# Changes to a nanobody directed at a Bacteroidales sigma-70 factor

The target was RNA polymerase sigma-70 factor from Bacteroidales, possibly a single domain of it.

Target sequence: MQIYFNRFYEKNILRFTNFACSYVKQRDIAEDIVSDSFVVFLKQLHYLDLNSNLEGYCLTIIKNKSLDYLRQQELHYRAISNMQSAALSAIRLNITSLEACNPSEVFSNEIKQIIKETMNDLGPRTSEVFTLSRLKNKTHKEIAKHLSISIKGVEFHISKALSLLRERLKDYYR

Starting nanobody, numbered sequentially along the chain: DVQLQASGGGSVQAGGSLRLSCVASQNLLDFFFMGWYRQVPGSQRERVALINNGGTEYAGSVEGRFTISRDNAKNSIYLQMNNLKPEDSAVYYCRAYDFDGYWGQGTQVTVSS

This is the structural model for those sequences.
């Protein structure tokens, strides 16, 4: 888990900071938002579904914290609006643009394609076990009975699928 | 969305052969795996054979008699059924999986004594 997070952080820190900065317009603020977002992401990583768009998930945290900042800035400039009407218009445009942004779409199809190719390469038994576990929410005991294999065999197949997914998803972390 | 079109069912005498075909609406490499399932009235659908790029898997009752294959250029999988027995009579369904499961319409196979 720690090695996975370190690779994820190194791969994404620059482009996540650039994403936040494109909306908040101040790099030091963007860096703080991204750092706070990685703390939230790390706390959640143990519970995340490896089928999910992990970069999209983290970008969603970044989006929400960036919106919080922009909305606070909007309130500030409304209080002094006669001095800063152009700035207020820019902030409102950034809020509207960011609200419309779906961070999951940026990386969603690429991650799904890697998962599909990986499952297809693993052989049908491993892919079937993974599908029953992750998509049908079957327990390992239920899968073992359904497929007439041991519970240890089920765990082997799930571990095999997750290991190859981790390997192939590292190239996606650019 | 994903469409699966199964065909090739029919009636045959015991010991005979049939070949089922299933055409998918998309590239087969976009699925985790595909396969054939069958259902006798009053029973649950049972797995017959599965295939993906990593290999094949068969139910014990058909191993050695049935062969699953695929042709990625035609977006198709096939089930060659040899030495058919009356207990192989069922409605046969093509299925594909990715993050969701998809079923084709059934095709009837009837094996007479």
């Amino acid at each position: 888990m720690q090695i996975y997070f370190n690779r994820f952080y190194e791969k994404n820190i620059l482009r996540f900071t650039n994403f936040a900065c494109s909306y908040v317009k101040q790099r030091d603020i963007a860096e703080d938002i991204v750092s706070d977002s990685f703390v939230v992401f790390l706390k959640q990583l143990h519970y995340l579904d490896l089928n999910s768009n992990l970069e999209g998930y983290c970008l969603t945290i970044i989006k929400n914290k960036s919106l919080d900042y922009l909305r606070q800035q909007e309130l500030h400039y409304r209080a002094i609006s006669n001095m800063q009407s152009a700035a207020l218009s820019a902030i409102r445009l950034n809020i509207t643009s960011l609200e419309a942004c779906n961070p999951s779409e940026v990386f969603s199809n690429e991650i799904k394609q890697i998962i599909k190719e990986t499952m297809n390469d693993l052989g049908p038994r491993t892919s079937e076990v993974f599908t029953l576990s992750r998509l049908k929410n079957k327990t390992h005991k239920e899968i073992a009975k359904h497929l007439s294999i041991s519970i240890k065999g089920v765990e082997f197949h799930i571990s095999k699928a997750l290991s190859l997914l981790r390997e192939r998803l590292k190239d996606y972390y650019r | 969305d994903v469409q699966l079109q199964a065909s090739g069912g029919g009636s045959v005498q015991a010991g005979g052969s049939l070949r089922l075909s299933c055409v998918a609406s998309q590239n087969l490499l976009d699925f985790f795996f595909m396969g054939w399932y069958r259902q006798v009235p009053g029973s649950q659908r049972e797995r017959v054979a599965l295939i993906n790029n990593g290999g094949t898997e068969y139910a014990g009752s058909v191993e050695g008699r049935f062969t699953i294959s695929r042709d990625n250029a035609k977006n198709s999988i096939y089930l060659q059924m040899n030495n058919l027995k009356p207990e192989d009579s069922a409605v046969y369904y093509c299925r594909a999986y990715d993050f969701d499961g998809y079923w084709g319409q059934g095709t009837q196979v009837t094996v007479s004594s």

All structures here were modelled, and every verdict on binding is a prediction drawn from a computed interface, not a measurement.

## CDR1 and CDR2 near the target's N120 and P124

Design 1 changed L to D at position 29 and G to M at position 55. With both made, binding was predicted to be far poorer than for the starting nanobody, which remained the template. In CDR1, L29 had grazed the target's K116 and N120, while G55 in CDR2 had brushed its G123 and P124. The variant could not be placed reliably on the target, and neither change could be singled out as the cause.

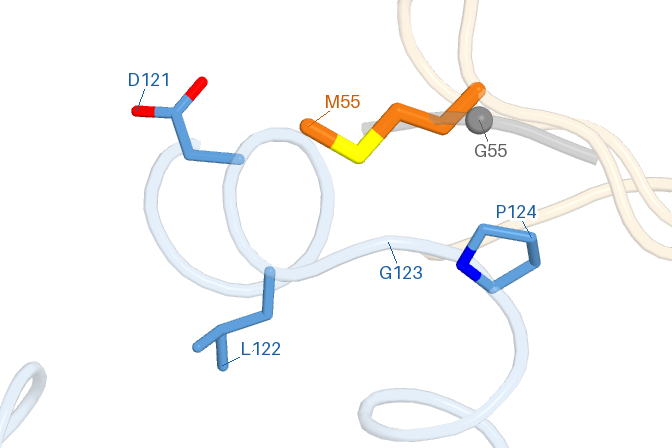
G to M at binder position 55 near target D121, L122, G123 and P124, with the old side chain gray, the new one orange and target residues blue. Dashes in these pictures mark polar contacts in a single prediction; only those that persist from model to model count as bonds in the text.

Design 2, T to I at position 56, was computed to be about the same as the template in binding and was not kept. Both side chains made only glancing contact with the target's P124, suggesting that this CDR2 position contributed little. Nearby, the binder's N53 lost its hydrogen bond to target D121 at no evident cost.

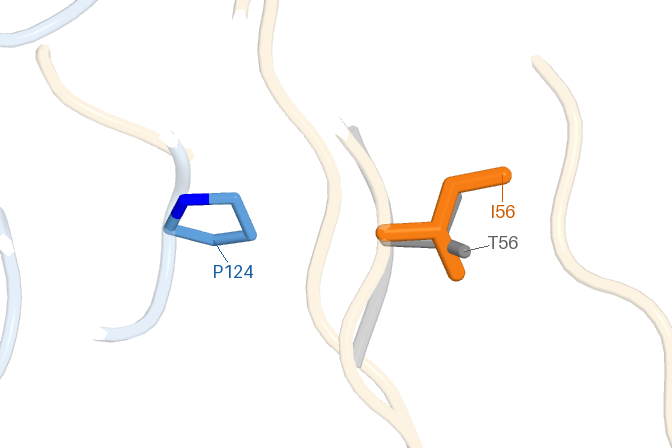
T to I at binder position 56, with target P124.

Design 3 combined F to E at position 31 with L to M at position 50. Against the template, its predicted binding was weaker. E31, like F31, only skimmed the target's K116 and N120. M50 kept leucine's packing against target P124 and also reached E128. Elsewhere, binder E57 settled against P124 and binder D98 formed a salt bridge with K116. These added contacts did not explain the decline.

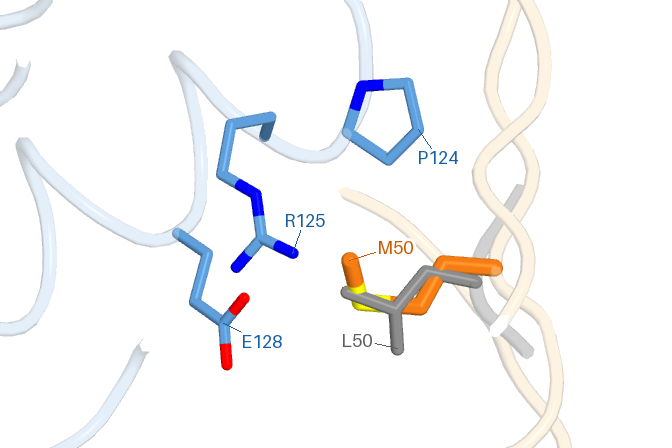
L to M at binder position 50, with target P124, R125 and E128.

## The three loops along target residues 113–135

Design 4 changed D to L at position 98, and the template was predicted to be much the better binder. This CDR3 aspartate had lightly touched the target's K116 and L135; with leucine, no dependable binding mode emerged. A negative charge near the lysine, or aspartate's influence on loop shape, may have mattered more than the faint contacts implied.

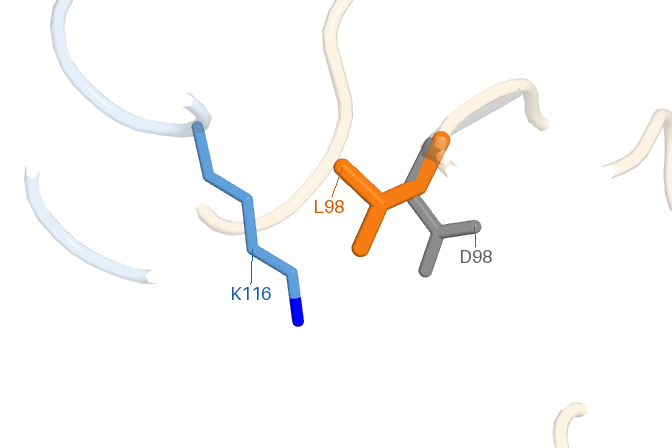
D to L at binder position 98, laid onto the earlier pose, with target K116.

Design 5, with L to N at position 28 and N to Y at position 53, was expected to bind far less avidly than the template. L28 had only grazed the target's N120. N53 had packed against that residue, hydrogen-bonded to it through the backbone, and bonded to target D121. The variant's placement was uncertain. A tyrosine ring may have crowded this close approach, though the change at 28 could also have contributed.

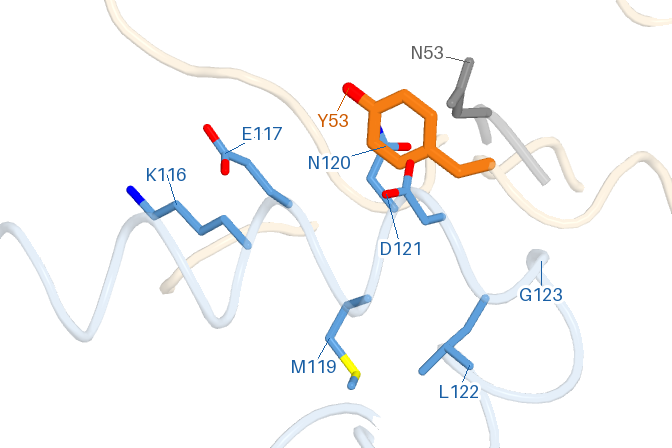
N to Y at binder position 53, laid onto the earlier pose, with target K116, E117 and M119 through G123.

Design 6 changed G to D at position 55, which made predicted binding poorer. Aspartate brushed the target's G123 and P124 just as glycine had, so the contacts offered no explanation. Glycine can adopt backbone angles that strain other residues, and the CDR2 turn may have relied on that freedom.

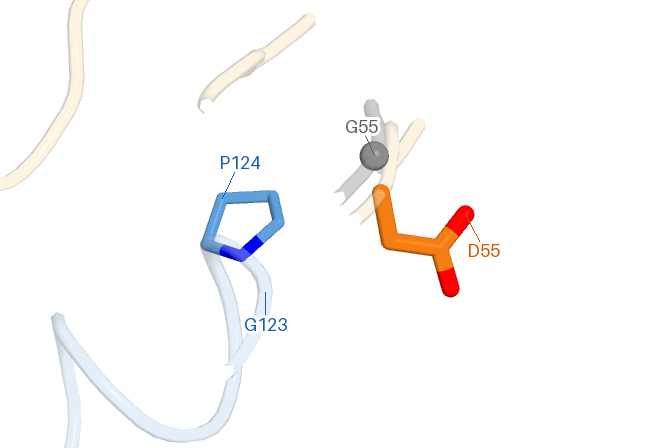
G to D at binder position 55, with target G123 and P124.

Design 7, the D to W variant at position 30, was modelled as a weaker binder than the template. D30 had sat at the fringe of the target's Q113 and K116, whereas tryptophan packed against Q113 and E117. These polar, charged neighbours probably offered a large aromatic ring little reward.

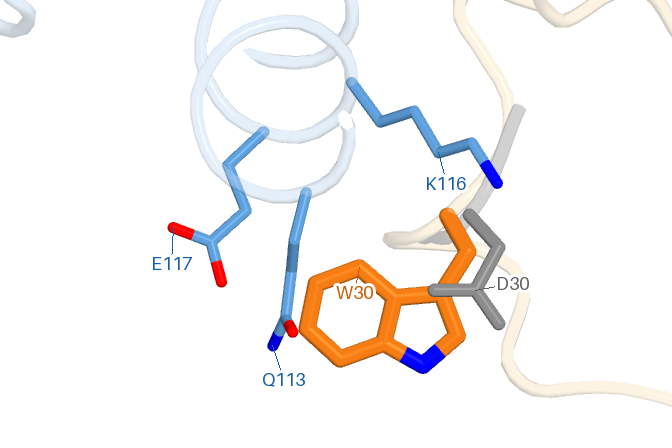
D to W at binder position 30, with target Q113, K116 and E117.

Design 8 paired G to Y at position 54 with F to M at position 99. Relative to the template, computed binding was far weaker. G54 had shared a main-chain hydrogen bond with the target's N120, and F99 had lain against its K112, I115 and K116. No trustworthy complex was obtained. Either a distorted CDR2 turn or the loss of the flat CDR3 ring could have been responsible.

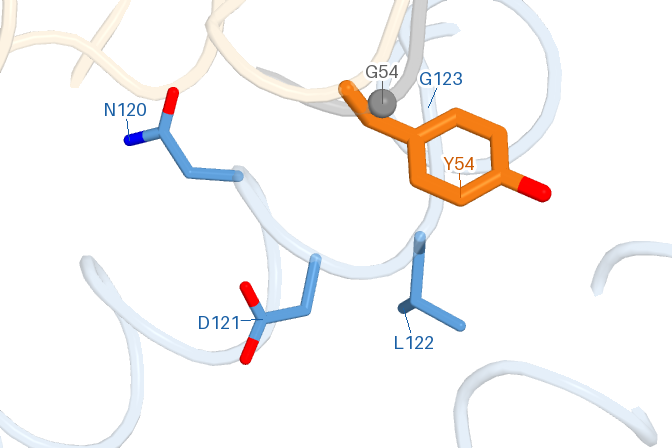
G to Y at binder position 54, with target N120, D121, L122 and G123.

Design 9 changed D to P at position 98, leaving the template the better predicted binder by a wide margin. In place of aspartate's light contacts with target K116 and L135, there was again no reliable pose. Proline restricts the backbone, but leucine had also fared badly here, so the likelier common cause was the loss of aspartate itself.

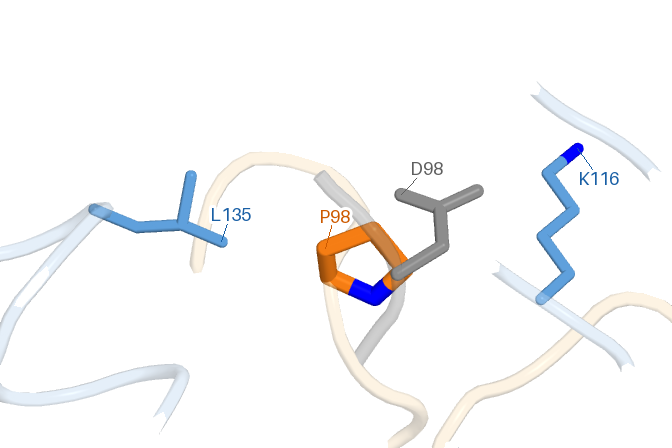
D to P at binder position 98, laid onto the earlier pose, with target K116 and L135.

## Binder contacts across target residues 115–136

Design 10, carrying L to F at position 50 and N to T at position 52, was expected to bind much less tightly than the template. F50 still packed against the target's P124. N52 had hydrogen-bonded to the target backbone at M119, N120 and G123, and also to S127; the shorter threonine bonded only to the backbone of N120 and L122. Binder F33 lost contact with P124, although F32 gained packing on target T131 and E57 on P124. The thinner hydrogen-bond network was a plausible cause, but the bulkier F50 could not be excluded.

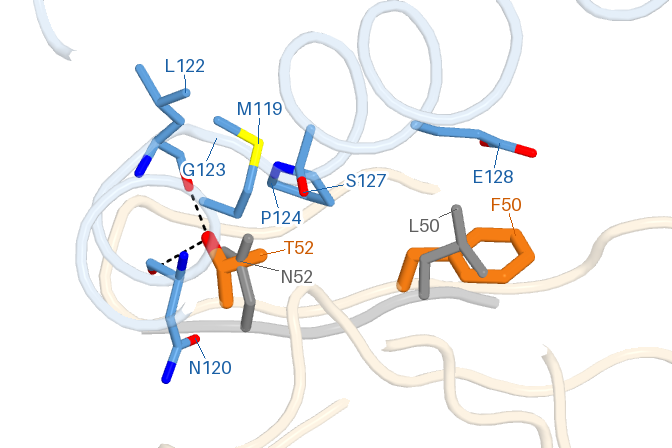
N to T at binder position 52 and L to F at position 50, with target M119, N120, L122, G123, P124, S127 and E128.

Design 11 changed F to L at position 32 and R to Y at position 95. Together they made predicted binding poorer. F32 had covered the target's I115, K116, M119 and L135, but leucine reached only K116 and M119. Y95 grazed target K136, where arginine had made no lasting contact. Binder N52 and N53 each lost a hydrogen bond to the N120 backbone, and F33 slipped off P124. New contacts from binder R47, Y97 and D98 to target E128, L135 and K116, respectively, did not compensate. This largely hydrophobic patch probably preferred the larger ring, though the change at 32 was not tested alone.

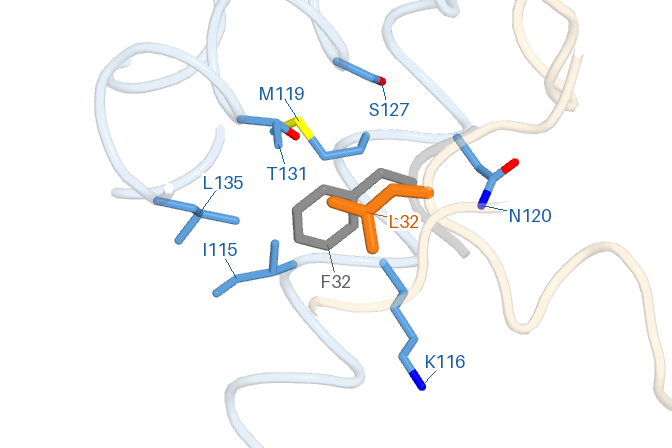
F to L at binder position 32, with target I115, K116, M119, N120, S127, T131 and L135.

Design 12, with N to G at position 53 and E to D at position 57, was predicted to be a stronger binder and became the template. G53 gave up asparagine's packing on target N120 and its bond to D121, but kept the backbone hydrogen bonds to N120. D57 preserved the salt bridge to target R125 and now also packed against it. Glycine may have eased the turn, and the shorter acid may have held the arginine more snugly. Their separate contributions were unknown.

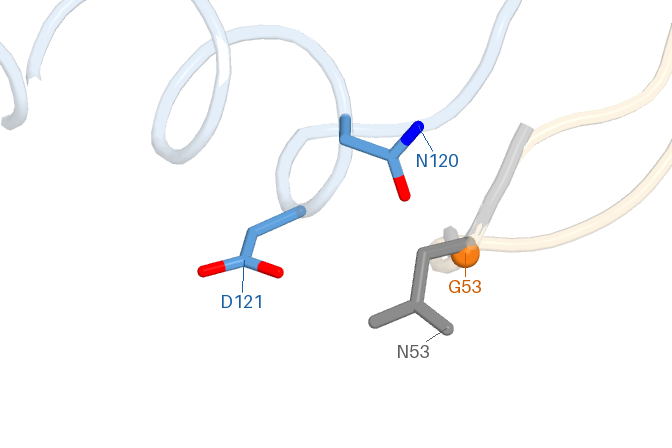
N to G at binder position 53, with target N120 and D121.

Design 13 changed F to G at position 33. Compared with the new template, predicted binding was far weaker. This CDR1 ring had rested on the target's P124, S127 and E128, and without it the binder found no convincing pose. Aromatic rings stack well against proline, so glycine probably removed a central support, and may also have loosened the loop.

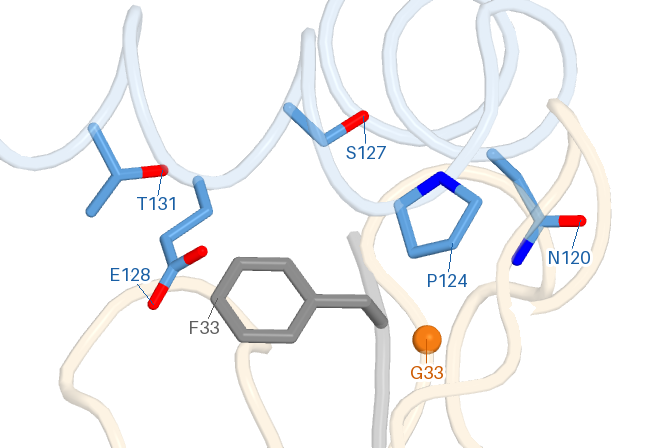
F to G at binder position 33, laid onto the earlier pose, with target N120, P124, S127, E128 and T131.

Design 14 changed I to L at position 51 and D to L at position 57, and the template remained the better binder in the model. Position 51 stayed on the edge of target P124. L57 packed against P124 and R125 but could not form the salt bridge. Binder F33 also lost its packing on P124, and binder R95 came near the like-charged target K136. The result suggested that hydrophobic contact was a poor substitute for the charge pair, although the change at 51 was a confounder.

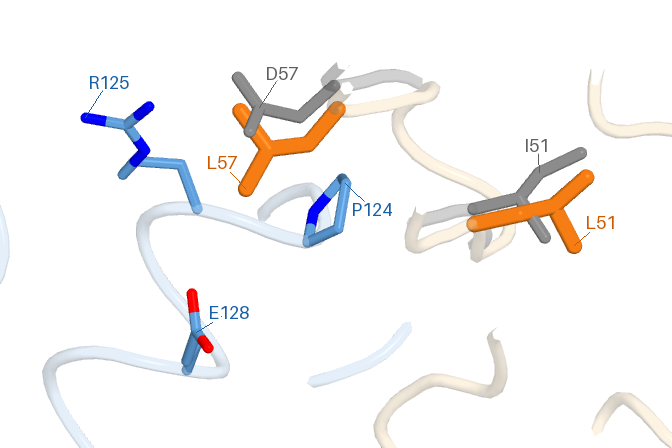
D to L at binder position 57 and I to L at position 51, with target P124, R125 and E128.

Design 15, the Y to Q mutant at position 97, was expected to bind more avidly than the template, and it was carried forward. In the template, this CDR3 tyrosine had packed against the target's T131 and K136; glutamine kept only T131. A slimmer polar side chain may have suited this spot, but the contacts alone did not account for the gain.

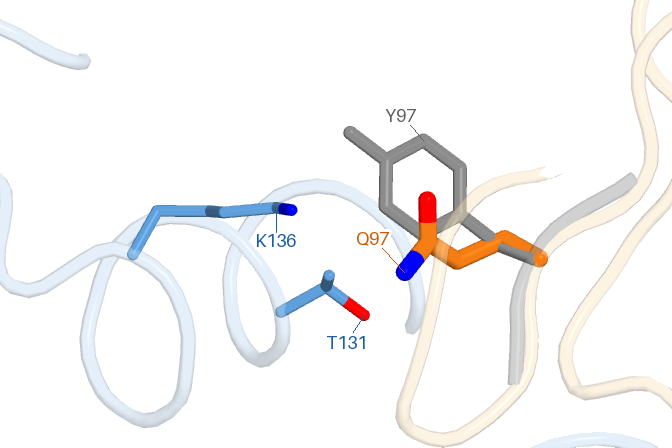
Y to Q at binder position 97, with target T131 and K136.

## Binder positions 30, 55 and 57

Design 16 changed D to N at position 30. Predicted binding was comparable, and the template kept its aspartate. By this stage D30 was hydrogen-bonded to the target's Q113, and asparagine made the same bond. A small polar group therefore seemed sufficient, with or without the charge.

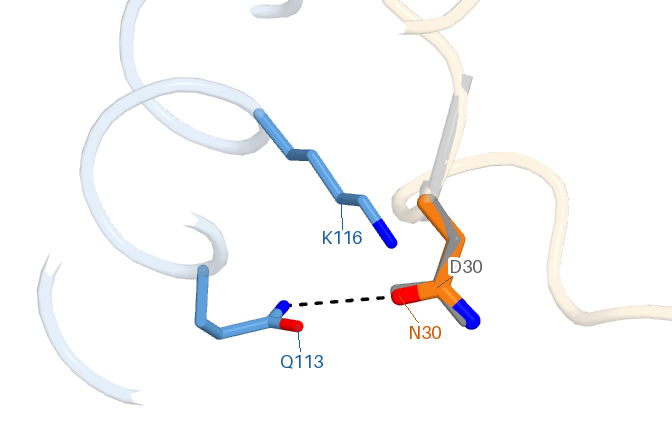
D to N at binder position 30, with target Q113 and K116.

Design 17, the G to D variant at position 55 on the current template, was computed to be a much weaker binder. Glycine had again only brushed target G123 and P124, yet this time aspartate left no reliable pose. Every design that replaced this glycine had fared worse, consistent with a role in shaping CDR2.

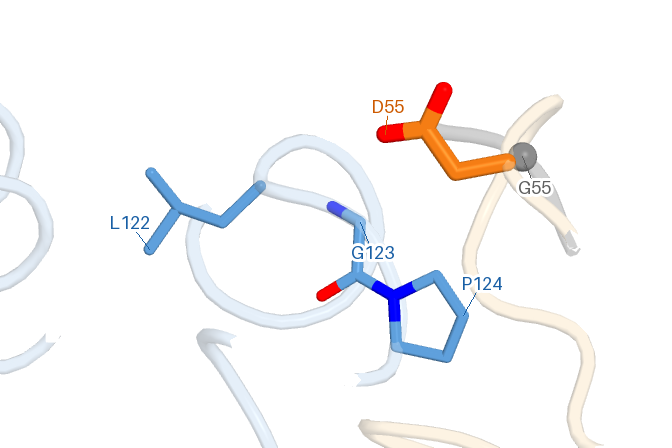
G to D at binder position 55, laid onto the earlier pose, with target L122, G123 and P124.

Design 18 combined D to P at position 30 with D to I at position 57. Against the template, modelled binding was far weaker. P30 packed against target K116 instead of bonding to Q113, and I57 lay against P124 and R125 without a salt bridge. The binder shifted on the target, and its N52 and G53 each lost a hydrogen bond to the N120 backbone. Losing both polar tethers may have unseated CDR2, though their effects could not be separated.

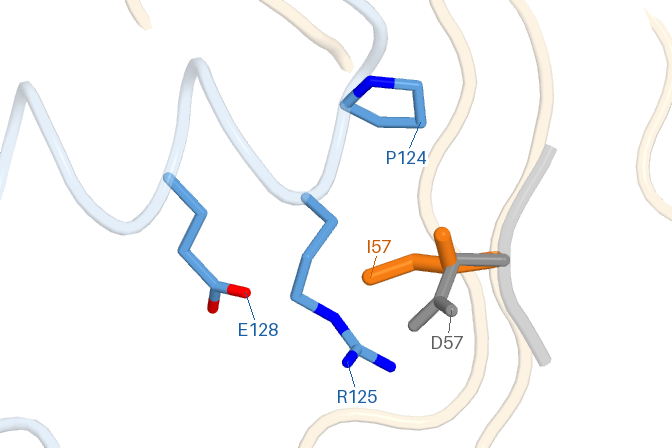
D to I at binder position 57, with target P124, R125 and E128.

## The interface as a whole

The best design overall was design 15, which carried N to G at position 53, E to D at position 57 and Y to Q at position 97. Its interface was modelled with confidence, and it was predicted to bind better than the starting nanobody.

Final sequence: DVQLQASGGGSVQAGGSLRLSCVASQNLLDFFFMGWYRQVPGSQRERVALINGGGTDYAGSVEGRFTISRDNAKNSIYLQMNNLKPEDSAVYYCRAQDFDGYWGQGTQVTVSS

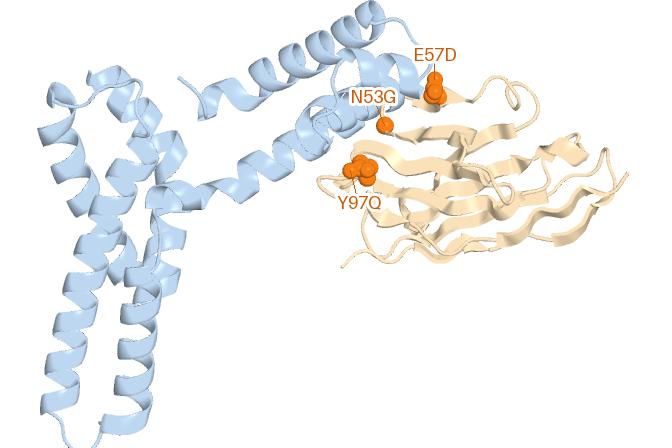
The whole final complex, with the target pale blue, the binder pale orange and side chains that differ from the start as orange spheres.

The predictions favored a binder whose CDR2 fitted closely against the target from M119 to P124. N52 supplied hydrogen bonds to the target backbone, G53 and G54 bonded to N120 through their main chain, and glycine was preferred at 55. Aromatic rings flanked this core: F33 on target P124, S127 and E128, F32 on I115, K116 and M119, and F99 on K112, I115 and K116. Only F33 was tested alone. Binder L50 added packing on P124 and E128.

Around the edges, the models favored an acid at binder position 57 for target R125, a small polar residue at 30 for Q113, glutamine over tyrosine at 97 beside T131, and aspartate at 98. Framework R47, never varied, paired with target E128. The predictions argued against bulky residues in the CDR2 turn, smaller replacements for those three phenylalanines, and trading the aspartates at 30, 57 or 98 for nonpolar residues, even where that added contacts.